# Shaping a minibinder interface against XisI

This site on the XisI protein from the Terrabacteria group poses a mixed chemical problem. Its strands present aromatic and aliphatic side chains beside backbone groups available for hydrogen bonding, while its loops carry both positive and negative charges. A binder has to cover the nonpolar surface without leaving the polar groups unpartnered.

Target sequence: MEQIERYRQIIRQMIETYAAIRPSRGEIEIETIFDAGNDHYELIYSGWNGPYRIHGSVLHVDIRNGKVWIQHDGTEDGIAEELVDAGIPREHIVLAFKPPAIRPHTDFAVA

Starting minibinder, 65 residues: GKRRRKIAIPYVKITLEDAEKIAAEMREDQAEKYDVEVEVVPDEDPESPESYKDITINVIEEVDQ

In silico complex, binder last:
Amino acid sequence: MEQIERYRQIIRQMIETYAAIRPSRGEIEIETIFDAGNDHYELIYSGWNGPYRIHGSVLHVDIRNGKVWIQHDGTEDGIAEELVDAGIPREHIVLAFKPPAIRPHTDFAVA
Amino acid sequence: GKRRRKIAIPYVKITLEDAEKIAAEMREDQAEKYDVEVEVVPDEDPESPESYKDITINVIEEVDQ
């Protein structure tokens, strides 16, 4: 219980850091969805830059069976190491955006 | 201190030409506010007939802590 609350805090804080970054072009809504009841944590961009549509997930993280599942990672350097640096063990992080067959070749959990 | 964060902006199917134009405009606008690098990153093989439709633009913004 206390460990999961710590994970929730870490994930929320990390997503809020990315939510503070604002691209200079476009009318973009930066939306966070923090559903602690079901442990879904998301950062979404939604809007337009002139005629160009911007819509999609920037970050999508779940807590599932006591582990942190990175469902989508729109960062180039990856958030998994940021979560490790914040105190989440590698064995409690799943790179869910990678096919299960690839996951055993990473330093992170398969499931 | 300052932090570098690279975020792929989820454009819905833009051409490489448009992505490069947008990136150039963002570089001009950000020159004095933050140290920002903007990079156009193709999301598939350039030799593919569809290589220009799904290009993701990475925006790198440094944010003071």
């Amino acid at each position: 219980m206390e460990q999961i609350e710590r994970y929730r805090q870490i994930i929320r804080q990390m997503i809020e850091t990315y939510a503070a970054i604002r691209p200079s072009r476009g009318e973009i809504e930066i939306e966070t969805i923090f559903d602690a009841g079901n442990d879904h944590y998301e950062l979404i961009y939604s809007g337009w830059n002139g005629p160009y549509r911007i819509h999609g997930s920037v970050l999508h993280v779940d807590i599932r069976n006591g582990k942190v599942w990175i469902q989508h990672d729109g960062t180039e350097d990856g958030i998994a190491e940021e979560l490790v640096d914040a105190g989440i063990p590698r064995e409690h992080i799943v790179l869910a955006f990678k096919p299960p067959a690839i996951r055993p070749h990473t330093d992170f959990a398969v499931a | 201190g300052k932090r570098r964060r690279k975020i792929a902006i989820p454009y819905v199917k833009i051409t490489l030409e448009d992505a490069e134009k947008i990136a150039a405009e963002m570089r001009e606008d950000q020159a004095e506010k933050y140290d920002v690098e903007v990079e156009v990153v193709p999301d598939e093989d350039p030799e593919s007939p569809e290589s220009y439709k799904d290009i993701t633009i990475n925006v790198i913004e440094e944010v003071d802590q």

All structures here are computed rather than measured, so every effect on binding is a prediction. Mutations always refer to the binder, and each candidate is built on and compared with the parent sequence, the best design up to that point.

## Helix 1 and the middle of strand 1

Per the model, E25F probably impairs recognition of the target severely. Binder E25, in helix 1, only grazes target R25, and the variant has no reliable bound pose. An acid near that arginine may provide an attraction that phenylalanine cannot.

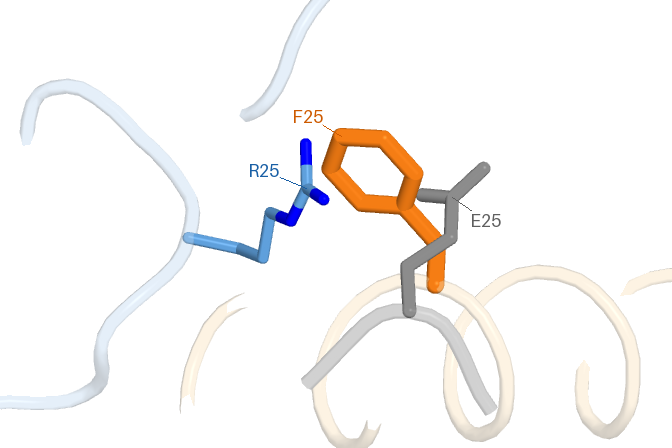
E25F is overlaid on the parent pose near target R25, with the old side chain gray, the new one orange and target residues blue. Here and below, any dashes link polar atoms that lie close in one sampled model; some don't hold up in repeat predictions, and the text doesn't count them.

Given P10L, the variant is expected to fall short of the parent sequence in binding. Binder P10, in strand 1, nestles against target Y45, I54, H55 and G56 and shares a backbone hydrogen bond with H55. The leucine variant cannot be placed confidently, so a need for proline's compact ring is only an inference.

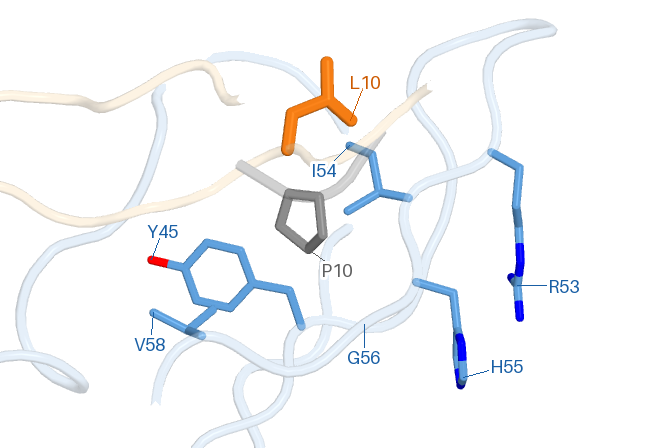
P10L is overlaid on the parent pose among target Y45, I54, H55 and G56.

For D18H, the predicted binding outlook is strongly negative. Binder D18, in helix 1, lies against target Y52, while the histidine variant's position is uncertain. A bulkier, mostly neutral ring may fit poorly beside the tyrosine.

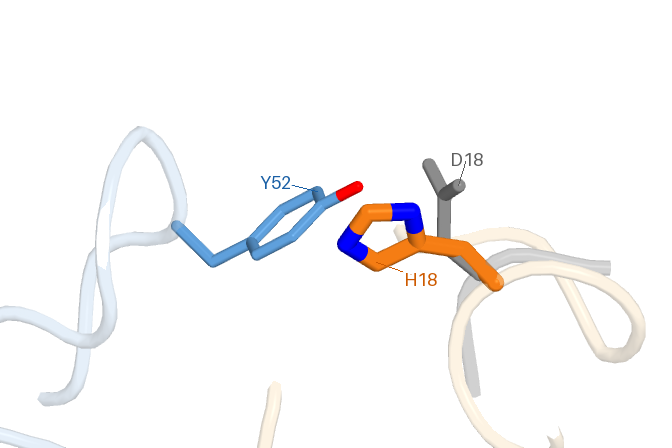
D18H is overlaid on the parent pose beside target Y52.

By the model's reckoning, E25K/E61A is a far weaker binder than the parent sequence. It reverses the charge near target R25 and shortens binder E61, a strand 3 residue touching target I21. Repulsion between lysine and arginine is plausible, but no dependable pose emerges and neither mutation is isolated.

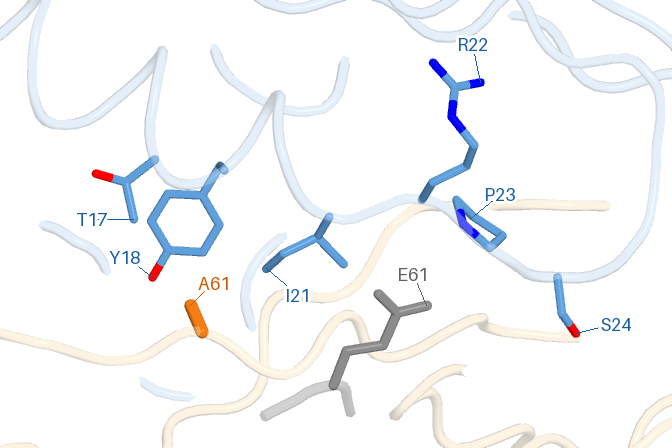
E61A is overlaid on the parent pose near target Y18, I21 and P23.

If D18L is applied, binding is predicted to drop sharply. Leucine replaces the aspartate resting on target Y52, and the bound arrangement becomes uncertain. Together with D18H, this suggests that a small acidic group suits the spot better than extra bulk.

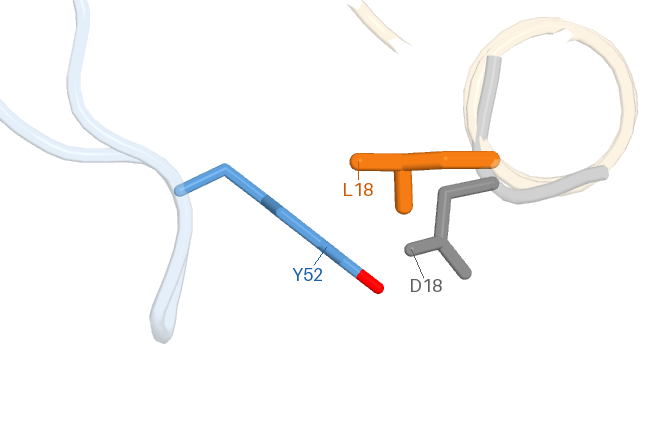
D18L is overlaid on the parent pose next to target Y52.

Introduced into the binder, P10I gives a predicted affinity that is badly compromised. No trustworthy pose shows whether isoleucine keeps proline's contacts around target Y45 and H55. Both larger aliphatic replacements lose ground, which points to shape or backbone geometry mattering more than hydrophobicity.

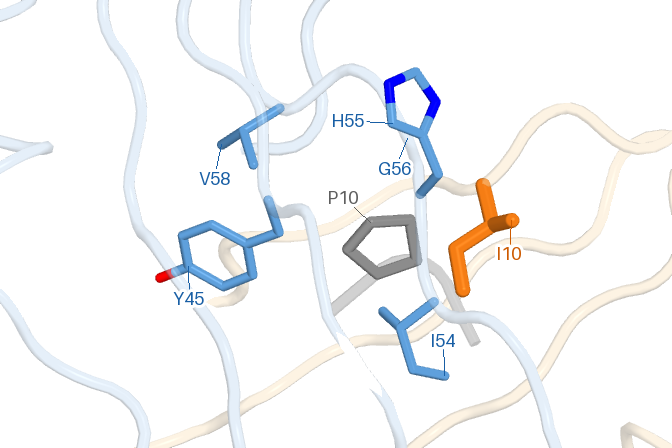
P10I is shown with target Y45, I54, H55, G56 and V58.

## The flanks of strand 1 and the target's S24–R25 loop

Per the model, R5F probably leaves recognition of the target intact. Binder R5, in strand 1, touches target T17, Y18 and I21, hydrogen-bonds to Y18 and forms a salt bridge with target E82. Phenylalanine keeps the packing without the polar bonds, and binder R3 takes over the bridge, perhaps compensating. The starting design remains the parent sequence.

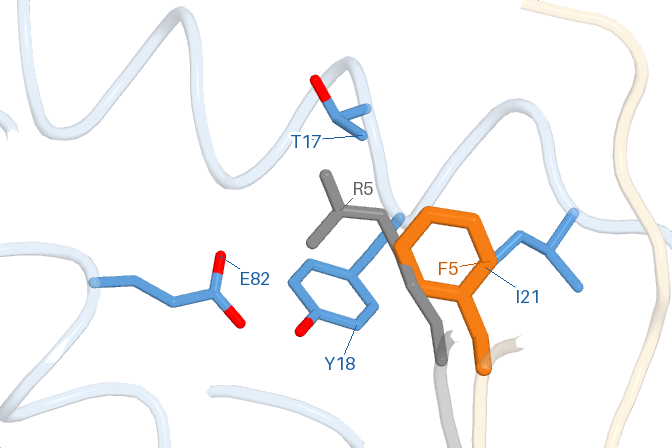
R5F is shown with target T17, Y18, I21 and E82.

Given M26Y/Q30Y, the candidate is expected to surpass the parent sequence in binding. In helix 1, binder M26 rests on target R25 and binder Q30 only brushes target S24. The new Y26 lies against target P23 and R25 and hydrogen-bonds to the R25 backbone, while the new Y30 touches target S24 and bonds to its backbone.

Binder E25 also gains a salt bridge to target R25, and binder D29 gains packing and a hydrogen bond with target S24. Tyrosine may suit this loop because its ring covers surface while its hydroxyl partners exposed backbone. Neither mutation can be credited alone, and both are carried forward.

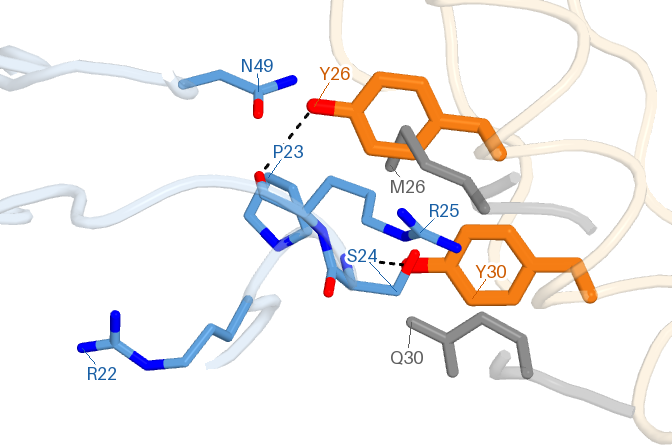
M26Y/Q30Y is shown with target P23, S24 and R25.

The predicted binding outlook for I14V is neutral. This binder loop position touches target Y52 with either side chain, so isoleucine's extra carbon appears dispensable. Some contacts elsewhere lapse, including the bridge from binder R5 to target E82, without evident cost. The parent sequence keeps I14.

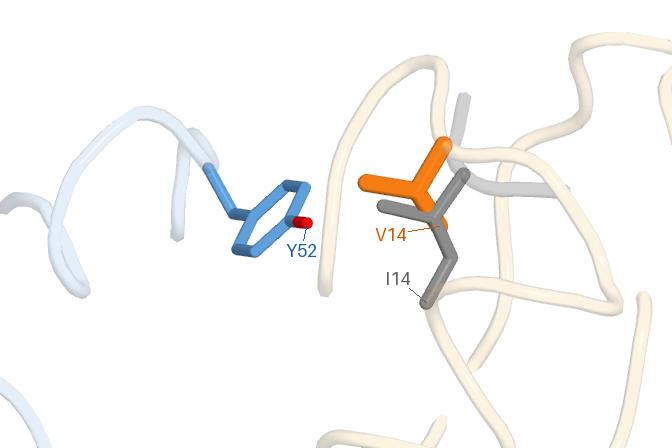
I14V is shown beside target Y52.

By the model's reckoning, R5I makes a stronger binder than the parent sequence. Arginine's packing against target T17, Y18 and I21 and its bridge to target E82 disappear, and isoleucine finds no lasting contact. Binder K6 gains contact with target T75, but the backbone bonds from binder K6 and A8 to target E76 and G74 are lost, as is binder Y26's contact with target P23.

These contacts do not explain the gain. A β-branched residue may stabilize strand 1 in a way that arginine and phenylalanine do not. R5I joins the parent sequence.

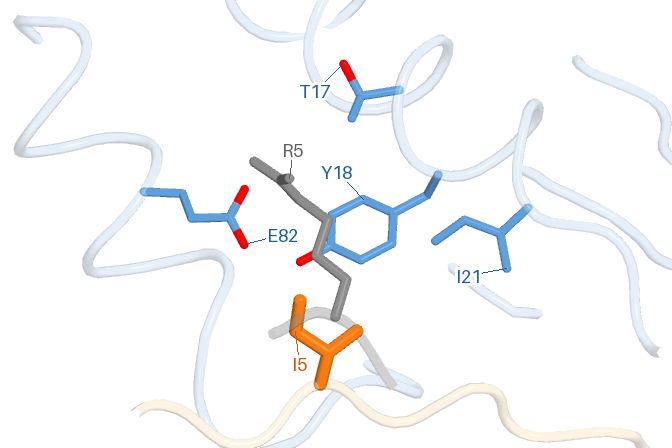
R5I is shown with target T17, Y18, I21 and E82.

## The surfaces around target Y52 and Y45

If Y11N is applied, binding is expected to fall steeply. Binder Y11, in strand 1, hydrogen-bonds to target N49 and lies against target N49, Y52 and I54. The variant has no credible pose; asparagine can form hydrogen bonds but presumably lacks the ring's reach and surface.

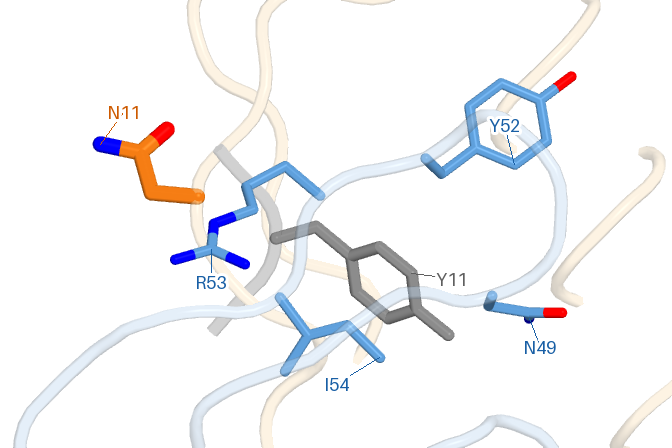
Y11N is overlaid on the parent pose among target N49, Y52 and I54.

Introduced into the binder, I14M compromises predicted affinity. Methionine still touches target Y52, and binder I5 gains contact with target I21, so the contacts offer no clear cause. Since valine is tolerated, the loop may prefer a β-branched side chain to a long, flexible one.

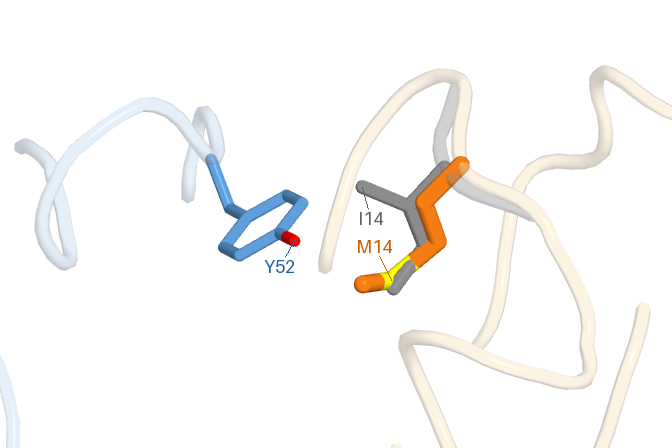
I14M is shown beside target Y52.

Per the model, I7M probably does severe harm to recognition of the target. Binder I7, in strand 1, sits against target I21 and Y45, whereas the methionine variant cannot be positioned reliably. An unbranched chain may fit this nonpolar patch poorly or support the strand less well.

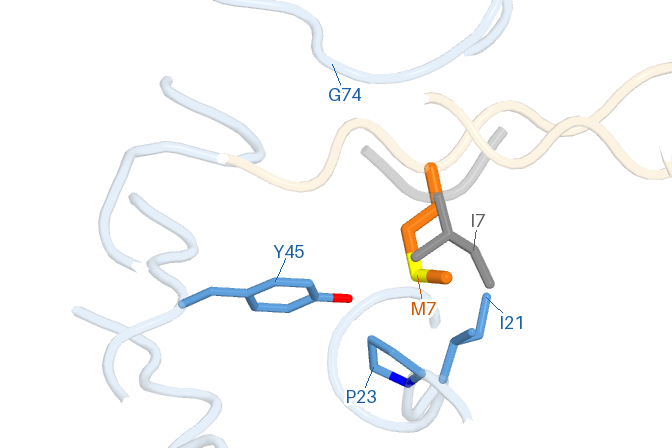
I7M is overlaid on the parent pose near target I21, P23 and Y45.

Given I7T, the variant is expected to bind less well than the parent sequence. Threonine retains the contacts with target I21 and Y45. Its branching may explain why it fares better than methionine, while its smaller size and hydroxyl probably suit the patch less than isoleucine does.

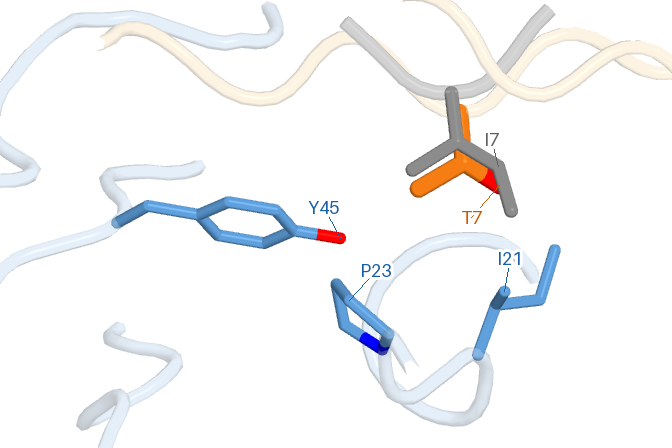
I7T is shown with target I21, P23 and Y45.

## The helix face at target R25 and the interface rim

For E25F/Y26E, the predicted binding outlook is strongly negative. Binder position 25 still touches target R25 but loses its salt bridge. The new E26 trades tyrosine's bond to the R25 backbone for a salt bridge with that residue and a hydrogen bond to target S24, while binder D29 loses hold of S24.

Strand 1 of the binder also regains its backbone bonds to target G74 and E76. Those gains and the relocated acid apparently cannot replace the parent's arrangement, though the cost cannot be divided between the mutations.

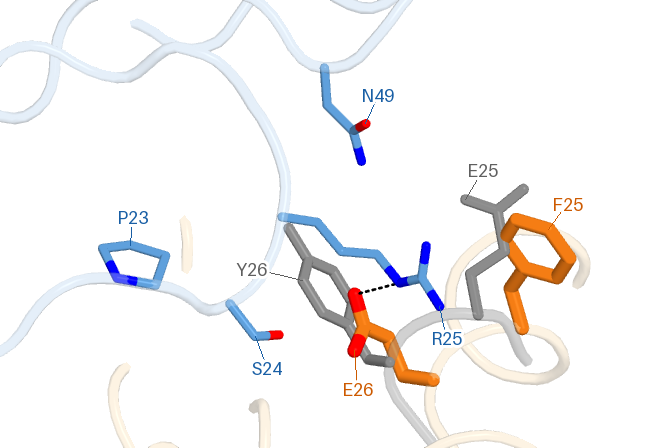
E25F/Y26E is shown with target P23, S24 and R25.

By the model's reckoning, E61V makes a far stronger binder than the parent sequence. At this stage neither glutamate nor valine holds a persistent target contact from strand 3. Binder I7 and A8 even lose contact with target Y45 and G74, respectively, so the interface does not account for the result. Valine may steady the binder's sheet, or removing a negative charge may help. E61V is carried forward.

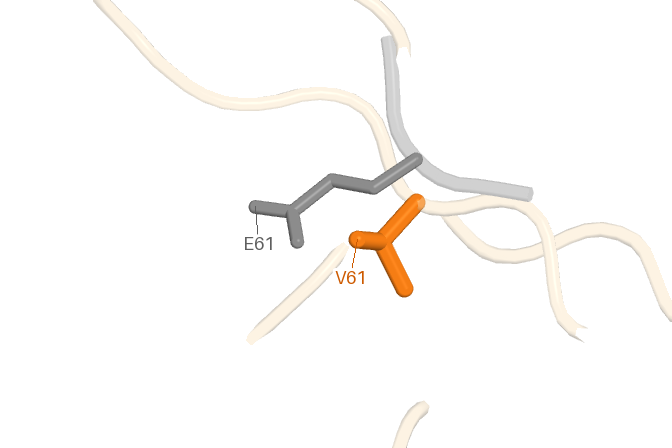
E61V is shown with no target residue close enough to draw.

If R3P is applied, binding is predicted to go down. Binder R3, in strand 1, only skims target Y18, and proline makes no stable contact. New contacts elsewhere, including a salt bridge from binder R4 to target D77, leave the decline unexplained. Proline lacks a backbone NH and may disturb the start of the strand.

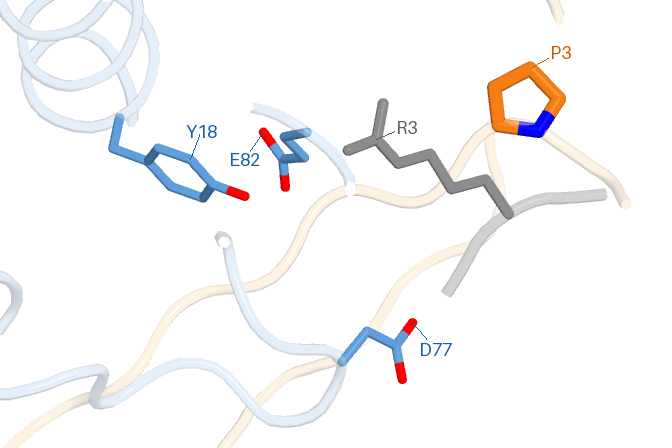
R3P is shown with target Y18, D77 and E82.

Introduced into the binder, D29L severely compromises predicted affinity. Binder D29, in helix 1, touches and hydrogen-bonds to target S24 and forms a salt bridge with target R25. The variant's pose is unresolved, but leucine's side chain can supply neither polar bond, a likely reason for the loss.

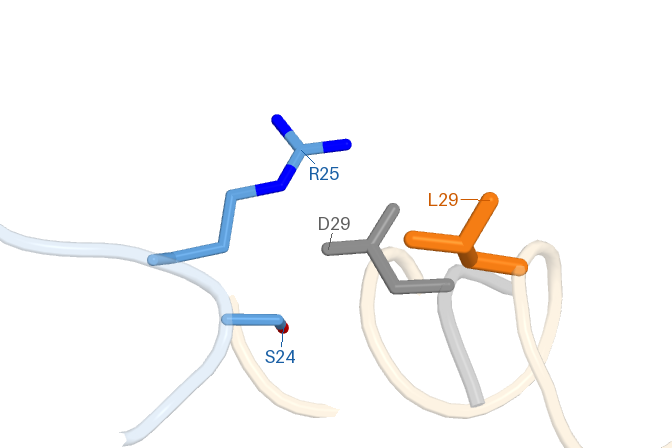
D29L is overlaid on the parent pose beside target S24 and R25.

## The whole interface

The best design carries R5I/M26Y/Q30Y/E61V. Its interface is modelled with confidence, and it is predicted to bind far better than the start.

Final sequence: GKRRIKIAIPYVKITLEDAEKIAAEYREDYAEKYDVEVEVVPDEDPESPESYKDITINVIVEVDQ

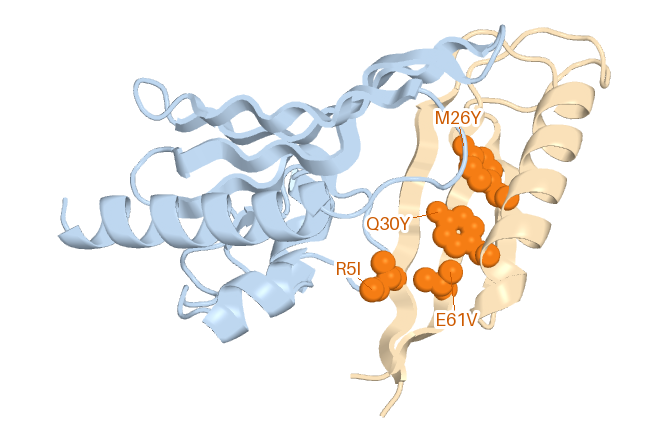
The final complex shows the target in pale blue and the binder in pale orange, with side chains that differ from the start as orange spheres.

The predictions favor a binder strand with a branched hydrophobe at position 7 against target I21 and P23, proline at 10 against target Y45 and I54–G56, and tyrosine at 11 reaching target N49 and Y52. Binder I9 and V12 add contacts but are untested. Around target Y52, the preferred binder residues are isoleucine or valine at 14 and aspartate at 18, which hydrogen-bonds to the tyrosine in the final model.

At the target's S24–R25 loop, the predictions favor binder acids at 25 and 29, together with paired tyrosines at 26 and 30 that bond to the loop's backbone. They also favor isoleucine at binder position 5 and valine at 61, although neither holds a steady target contact. They argue against replacing the acids at 18, 25 and 29 with hydrophobes, enlarging P10, shrinking Y11, making position 7 polar, or placing methionine at 7 or 14 or proline at 3.